# Mutating a nanobody against a bacterial KTSC domain-containing protein

The target is a bacterial KTSC domain-containing protein: MIKTLTKVNSSMVYAVGYDPDEELLEVVFTSGKIWGYENVPKEEYKSLINSRSIGSYMKENIIDCYPDFSIS

The starting nanobody, numbered sequentially along its chain, is: QVQLVESGGGSVQAGGSLRLSCVASGDIDDIYTIGWFRQAPGKEREGVAALLIHGGFTYYADSVKGRFTVSLDNAKNTVYLQMNSLKPEDTALYYCAAGRVLFRYALRPNVYDYWGQGTQVTVSA

Structure prediction before any mutation:
């Protein structure tokens, strides 16, 4: 769903959401922290949600790879 | 389907306190964010506060920061809005809303799926 949070199966990530108009990825971590990632292309989001391990994908391809900010 | 029922509204003098409650029932596993909104006569509905159910993170409109606190009682499926140091400009019909919205949009009323009926708060000078 565009512009909504969706639960995912991950020990690290509780839910993700994406706004393609803003290229904004929101990630709710199981710790309770919420982070936003800017300038995330739609294809990167699609790769994330279709990956075998969302936690590993986050560590390898998202964290420290895009301008980010803590929402929480 | 999710049902939301607000309560706790009333009349107080400026400087007083009220606590609003929002009881959620139904398919509550489908909601991630609870928002409090208010609408004064002749004005648009505006976001007051929001809570992310997972982790309990909260966000407030600037006009209520430091005066209002939102909290969650998971055992009772109830979200509270504690309103302290109330001002006449806080007079409004208060609503709780629930949805799966991105938290960036948590104070935008038109992105929420479920709404309560509203409870009136009146603050006299």
């Amino acid at each position: 769903m565009i512009k909504t949070l969706t639960k995912v199966n991950s020990s690290m990530v509780y839910a993700v959401g994406y706004d393609p108009d803003e290229e904004l990825l929101e990630v709710v971590f199981t710790s309770g922290k919420i982070w936003g990632y800017e300038n995330v292309p739609k294809e990167e989001y699609k790769s994330l949600i279709n990956s075998r391990s969302i936690g590993s994908y986050m560590k390898e391809n998202i964290i420290d790879c895009y301008p980010d900010f803590s929402i929480s | 389907q999710v049902q939301l029922v607000e309560s706790g509204g009333g009349s107080v003098q400026a400087g007083g306190s009220l606590r609003l409650s929002c009881v959620a029932s139904g398919d509550i596993d489908d909601i991630y964010t609870i928002g409090w909104f208010r609408q004064a006569p002749g004005k648009e509905r505006e976001g007051v506060a929001a809570l992310l159910i997972h982790g309990g993170f909260t966000y407030y409109a600037d006009s209520v920061k430091g005066r209002f606190t939102v909290s969650l009682d998971n055992a009772k499926n109830t979200v509270y809005l504690q309103m302290n140091s109330l001002k006449p400009e806080d007079t409004a019909l208060y609503y709780c809303a629930a949805g799966r919205v991105l938290f960036r949009y948590a104070l935008r009323p038109n992105v929420y799926d479920y709404w309560g009926q509203g409870t009136q708060v009146t603050v006299s000078a």

All structures and outcomes here are computed predictions, and none has been measured in an experiment.

## 1. F103S

In the binder's CDR3 loop, F103 rests against target I34 and hydrogen-bonds through its backbone to target E26. For F103S, the model expects binding to fall.

The mutant cannot be placed on the target reliably, so its contacts are unknown. Serine keeps the backbone atoms but has little surface to offer an isoleucine, which suggests that the ring matters. The starting design remains the parent sequence, the best so far and the basis for the next mutation.

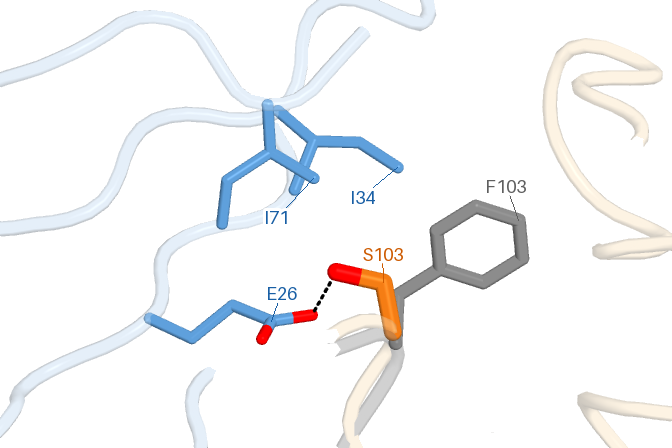
F103S near target E26, I34 and I71, with the old side chain in gray, the new one in orange and target residues in blue. Each close-up shows one of several predicted models, with close polar atoms joined by dashes; the description keeps to bonds found in a majority of the models.

## 2. F57N

Binder F57, in CDR2, lies against target I34, I71 and S72. Modeling suggests that with F57N the binder gains a great deal of affinity.

Asparagine still touches I34 and S72, and it hydrogen-bonds to S72 and the backbone of target G32. In CDR3, F103 now reaches target I71 and S72, while R104 reaches target F69. Removing a bulky ring may let the binder settle closer to these strand residues. F57N enters the parent sequence.

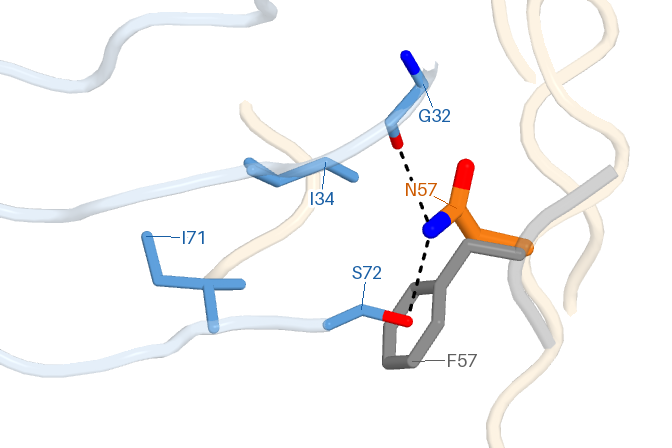
F57N beside target G32, I34, I71 and S72.

## 3. L102I

Binder L102, in CDR3, sits among target K3, T4, L5, G17 and E26. The L102I variant is predicted to bind less strongly than the parent sequence.

Isoleucine keeps those neighbors and adds a backbone hydrogen bond with K3, which binder Y105 now touches too. The contacts therefore do not explain the loss. Branching closer to the backbone may simply suit this site less well, and leucine stays.

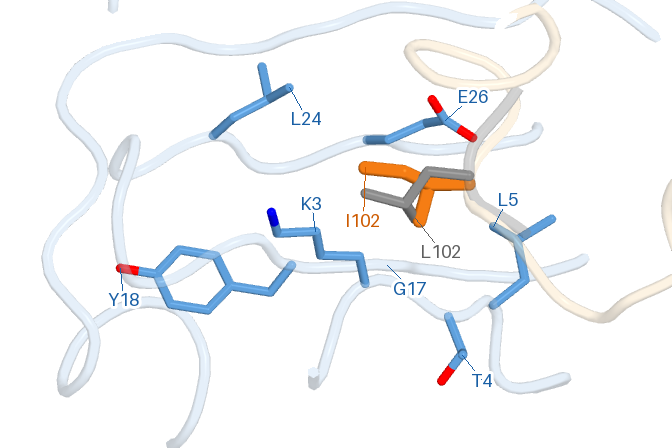
L102I among target K3, T4, L5, G17 and E26.

## 4. N57Y

Binder N57 touches target I34 and S72, with hydrogen bonds to S72 and the G32 backbone. Swapped into the parent sequence, N57Y severely impairs predicted binding.

No dependable binding geometry emerges. Tyrosine can form hydrogen bonds, but it also brings back a large ring. Since phenylalanine fares poorly here too, crowding is the likely problem. N57 is kept.

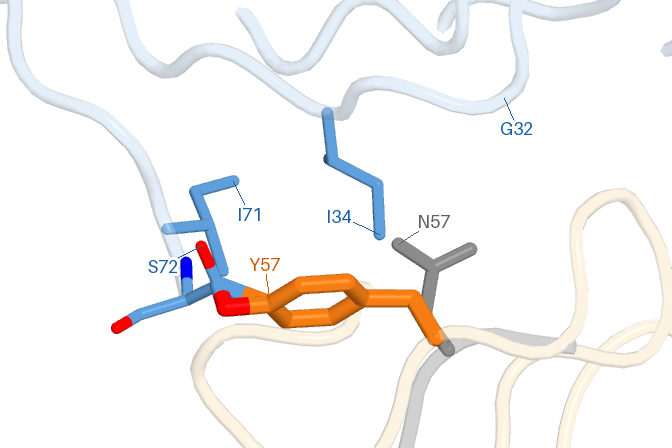
N57Y with target G32, I34, I71 and S72.

## 5. F103Y

In the current parent sequence, F103 contacts target I34, I71 and S72, and its backbone bonds to target E26. The predicted outcome for F103Y is a large loss of affinity.

The model cannot settle on an arrangement for this complex. Tyrosine adds only a hydroxyl, but beside two isoleucines that group may lack room or a polar partner. Phenylalanine stays.

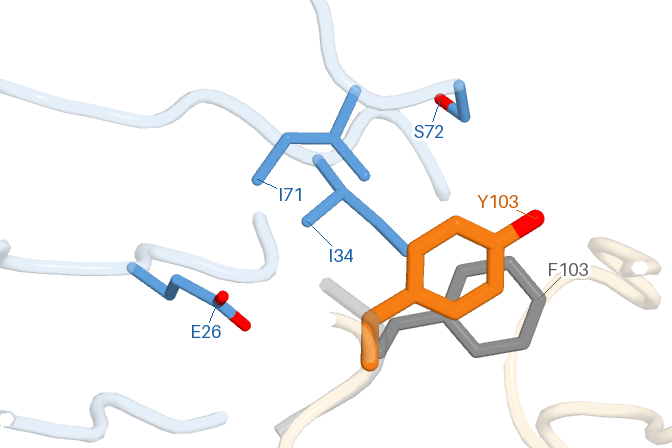
F103Y near target E26, I34, I71 and S72.

## 6. Y105V

Binder Y105, in CDR3, leans on target D19 and hydrogen-bonds to it. In the model, Y105V seems to diminish affinity.

Valine makes no lasting contact with the target, and the loop's other contacts shift. Binder L102 gains a backbone bond with target K3, and R104 a salt bridge with target E22. However, R100 loses target T4, and R108 comes close to the similarly positive K3. Short reach and charge repulsion could both contribute. Y105 is retained.

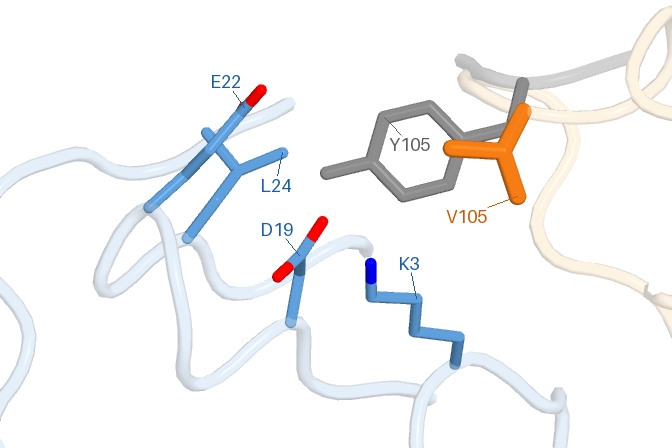
Y105V with target K3, D19, E22 and L24.

## 7. H54F

Binder H54, in CDR2, touches target Y14 and hydrogen-bonds to the backbone of target F29 and T30. For H54F, the model expects binding to rise sharply.

Phenylalanine gives up those hydrogen bonds, keeps Y14 and adds target V28. An aromatic residue and a valine make a largely nonpolar surface, and covering it with a hydrophobic ring is apparently worth more than the lost bonds. The parent sequence now carries H54F/F57N.

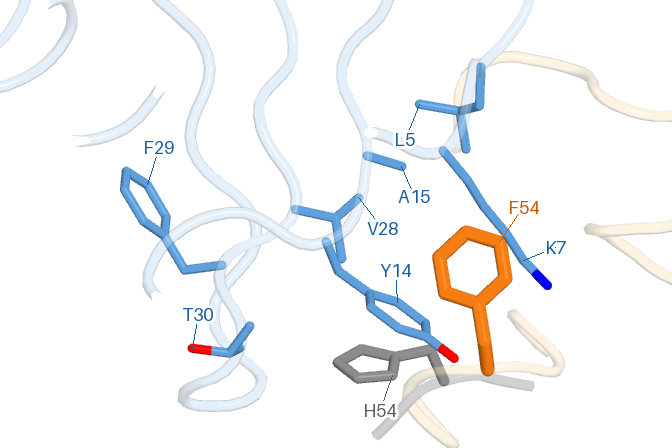
H54F beside target Y14, V28, F29 and T30.

## 8. Y105F

Y105F removes the hydroxyl from the binder tyrosine that touches and hydrogen-bonds to target D19. Modeling suggests that the binder loses much of its affinity.

The ring still meets D19 and also touches target E22, but the hydrogen bond is gone. A bare aromatic ring against two acidic residues may shield them from water while offering no polar partner in return. Tyrosine stays.

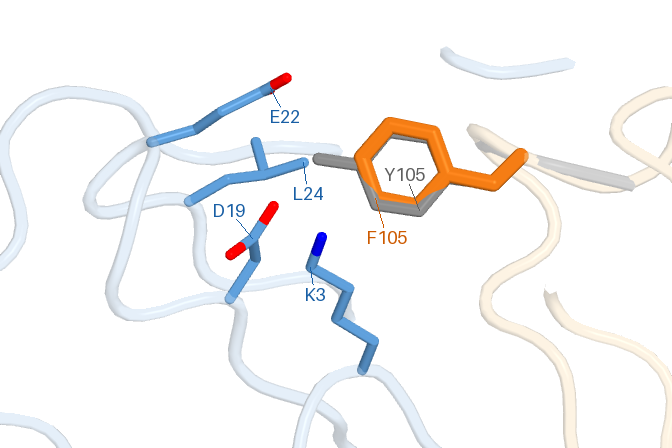
Y105F near target D19 and E22.

## 9. F54R

Binder F54 covers target Y14 and V28. The F54R variant is predicted to bind far less strongly than the parent sequence.

Its position on the target is too uncertain to read contacts from. Arginine would bring a flexible, charged side chain to a mostly nonpolar patch, with target K7 nearby, and either burial or repulsion could be costly. F54 is kept.

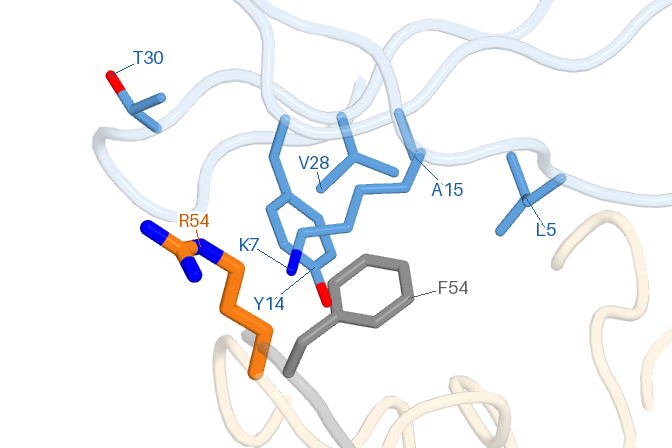
F54R with target K7, Y14 and V28.

## 10. F54M

Methionine offers a flexible hydrophobic alternative to the binder ring that lies on target Y14 and V28. Placed in the parent sequence, F54M greatly impairs predicted binding.

The new side chain keeps Y14 and touches target K7 and A15, but leaves V28. Hydrophobicity alone appears insufficient, perhaps because a flat ring is better at spanning Y14 and V28. The mutation is dropped.

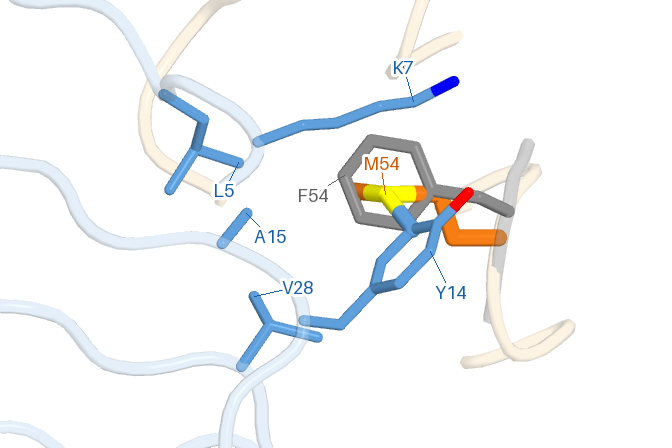
F54M beside target K7, Y14, A15 and V28.

## 11. L102P

Binder L102 contacts target K3, T4 and L5, along with G17 and E26. The predicted outcome for L102P is a steep loss of affinity.

The model finds no convincing placement for the mutant. Proline shortens the side chain's reach and restricts the backbone. That may distort a stretch in which binder R100, F103 and R104 rely on backbone hydrogen bonds to the target. Leucine remains.

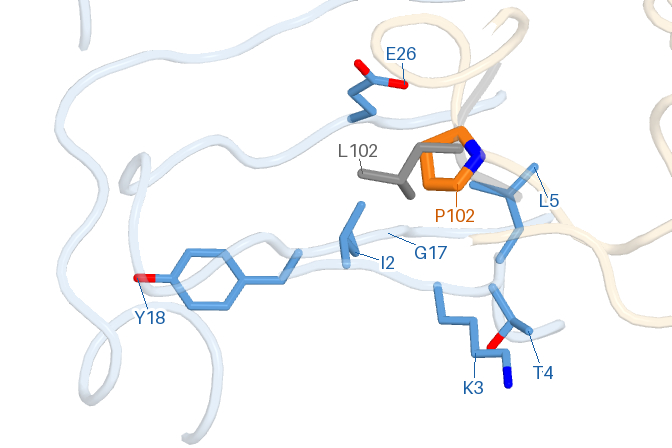
L102P among target K3, T4, L5, G17 and E26.

## 12. F54V

F54V puts a small, branched side chain where the binder's phenylalanine meets target Y14 and V28. In the model, it seems to diminish affinity greatly.

Valine touches only Y14, and a contact gained between binder Y32 and target T6 does not make up the difference. It is probably too short to cover the patch. The parent sequence is unchanged.

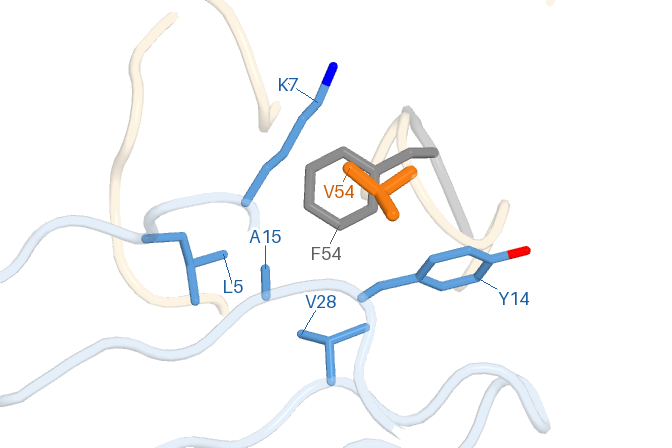
F54V with target Y14 and V28.

## 13. N57A

N57A removes the amide through which binder N57, resting on target I34 and S72, bonds to S72 and the G32 backbone. For this mutation, the model expects binding to hold roughly steady.

Alanine touches only I34 and forms neither hydrogen bond. This helps interpret F57N: its predicted gain probably owes more to removing the ring than to adding polar contacts. With no clear advantage for alanine, N57 stays.

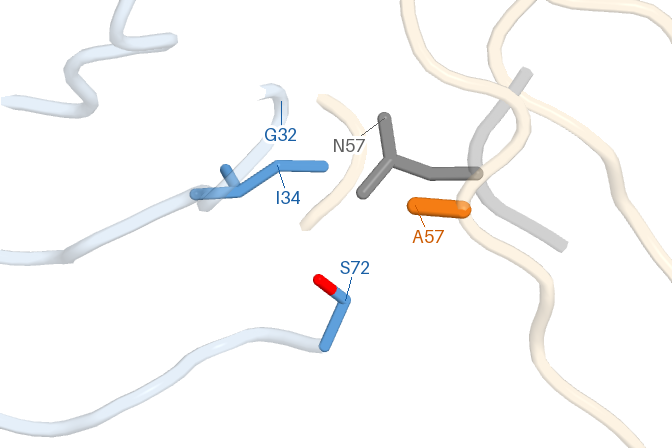
N57A beside target G32, I34 and S72.

## 14. L102E

L102E introduces a negative charge where the binder's leucine nestles against target K3, T4, L5, G17 and E26. Modeling suggests that the binder loses affinity heavily.

No trustworthy structure of the complex results. Although K3 could offer an opposite charge, glutamate would probably be partly buried near L5 and repelled by E26. Leucine is kept.

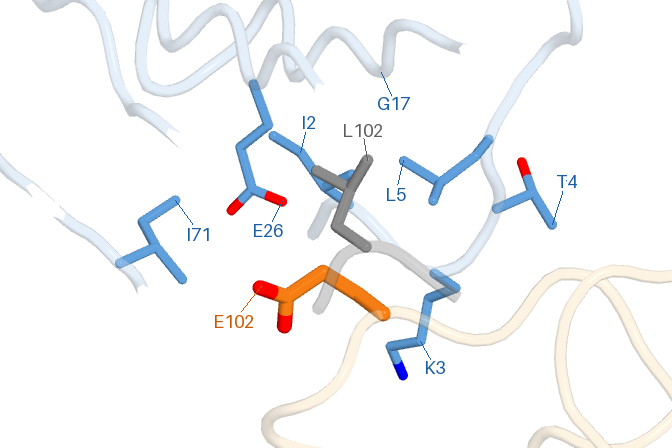
L102E among target K3, L5, G17 and E26.

## 15. F54Q

F54Q replaces the binder ring on target Y14 and V28 with a neutral, polar side chain. This variant is predicted to bind much less strongly than the parent sequence.

Glutamine keeps only Y14. Like methionine and valine, it misses V28, which supports the idea that this position needs to cover both residues. Phenylalanine stays.

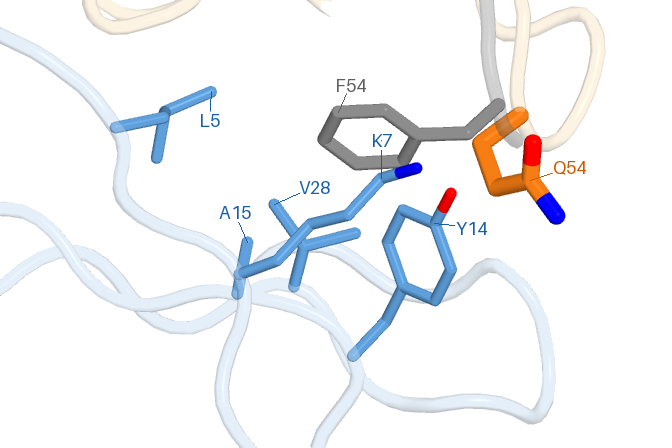
F54Q with target Y14 and V28.

## 16. F103L

Binder F103 lies against target I34, I71 and S72, with its backbone bonded to target E26. Introduced into the parent sequence, F103L badly impairs predicted binding.

Leucine keeps I34, I71 and the E26 bond, and trades S72 for target L5. Binder Y32 gains target T6 and a bond to the K7 backbone, while N57 loses its hydrogen bonds and R104 loses target F69. Since N57A shows little dependence on those N57 bonds, the likelier cause is a poorer overall fit without the ring. F103 is retained.

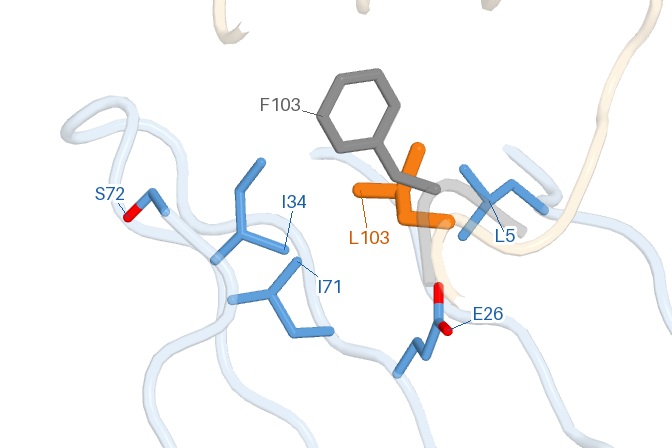
F103L near target L5, E26, I34, I71 and S72.

## 17. Y105L

Y105L puts an aliphatic side chain in place of the tyrosine that touches and bonds to target D19. The predicted outcome is essentially no change in affinity.

Leucine contacts target K3 instead. Binder L102 picks up D19 and R104 forms a salt bridge with target E22, while F103 loses target I71 and R104 loses target F69. These exchanges may roughly cancel, so the D19 hydrogen bond appears replaceable. Leucine's reach to K3 may be what separates it from valine. Y105 stays.

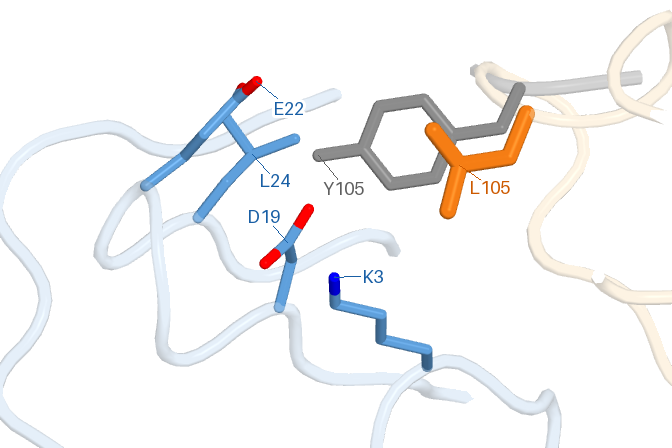
Y105L with target K3, D19, E22 and L24.

## 18. I31T

Binder I31, in CDR1, has no persistent contact with the target. In the model, I31T seems to enhance affinity.

Threonine touches target K7 and Y14. Meanwhile, binder Y32 loses target L5 and K7, and L102 loses target T4. A smaller, more polar residue may sit more comfortably beside the lysine and tyrosine, though the mixed changes leave the cause uncertain. I31T is carried forward.

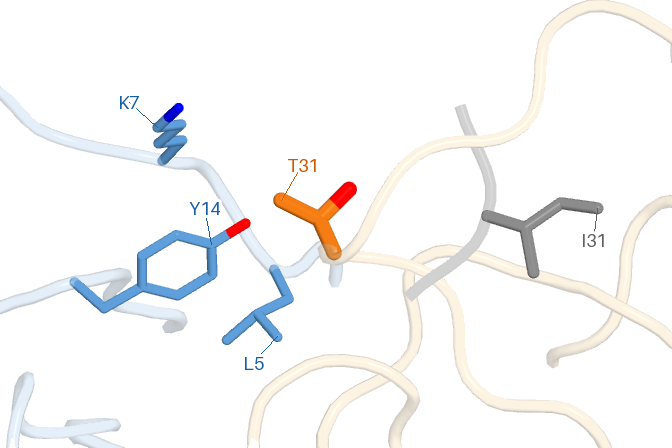
I31T near target L5, K7 and Y14, with the previous binder overlaid on the new pose.

## The resulting design and what the target favors

The best design is I31T/H54F/F57N, which has a confidently modeled interface and is predicted to bind far better than the starting nanobody.

Its sequence is: QVQLVESGGGSVQAGGSLRLSCVASGDIDDTYTIGWFRQAPGKEREGVAALLIFGGNTYYADSVKGRFTVSLDNAKNTVYLQMNSLKPEDTALYYCAAGRVLFRYALRPNVYDYWGQGTQVTVSA

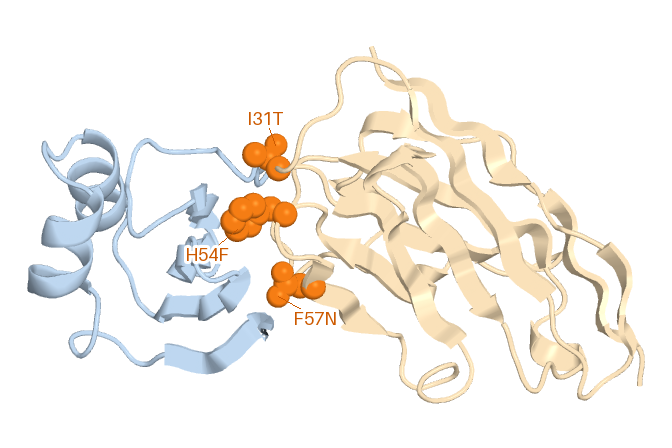
The final complex, with the target in pale blue, the binder in pale orange and the side chains changed by I31T/H54F/F57N as orange spheres.

In CDR2, the predictions favor phenylalanine at 54, covering target Y14 and V28 and, in the final model, T30. Polar, charged and aliphatic alternatives all fare much worse. Position 57, beside target I34, suits a small residue such as asparagine or alanine, and aromatic rings are best avoided there. In CDR1, threonine is preferred to isoleucine at 31, next to target K7 and Y14.

In CDR3, the model favors leucine at 102, near target K3, G17 and E26, over isoleucine and especially over proline or glutamate. Position 103 calls for phenylalanine against target I34, I71 and S72, with neither a smaller side chain nor an added hydroxyl tolerated. Position 105 accepts tyrosine bonded to target D19 or leucine against target K3, but disfavors valine and, more strongly, phenylalanine.

Binder L52 on target V28 and I34 also supports the modeled interface, as do the backbone bonds from R100 to target L5 and from R104 to target E26, although none of these positions is varied here. Overall, the predictions favor preserving the CDR3 backbone contacts, fitting well-shaped hydrophobic side chains to the target's strands, and keeping bulk away from 57 and charge away from 54 and 102.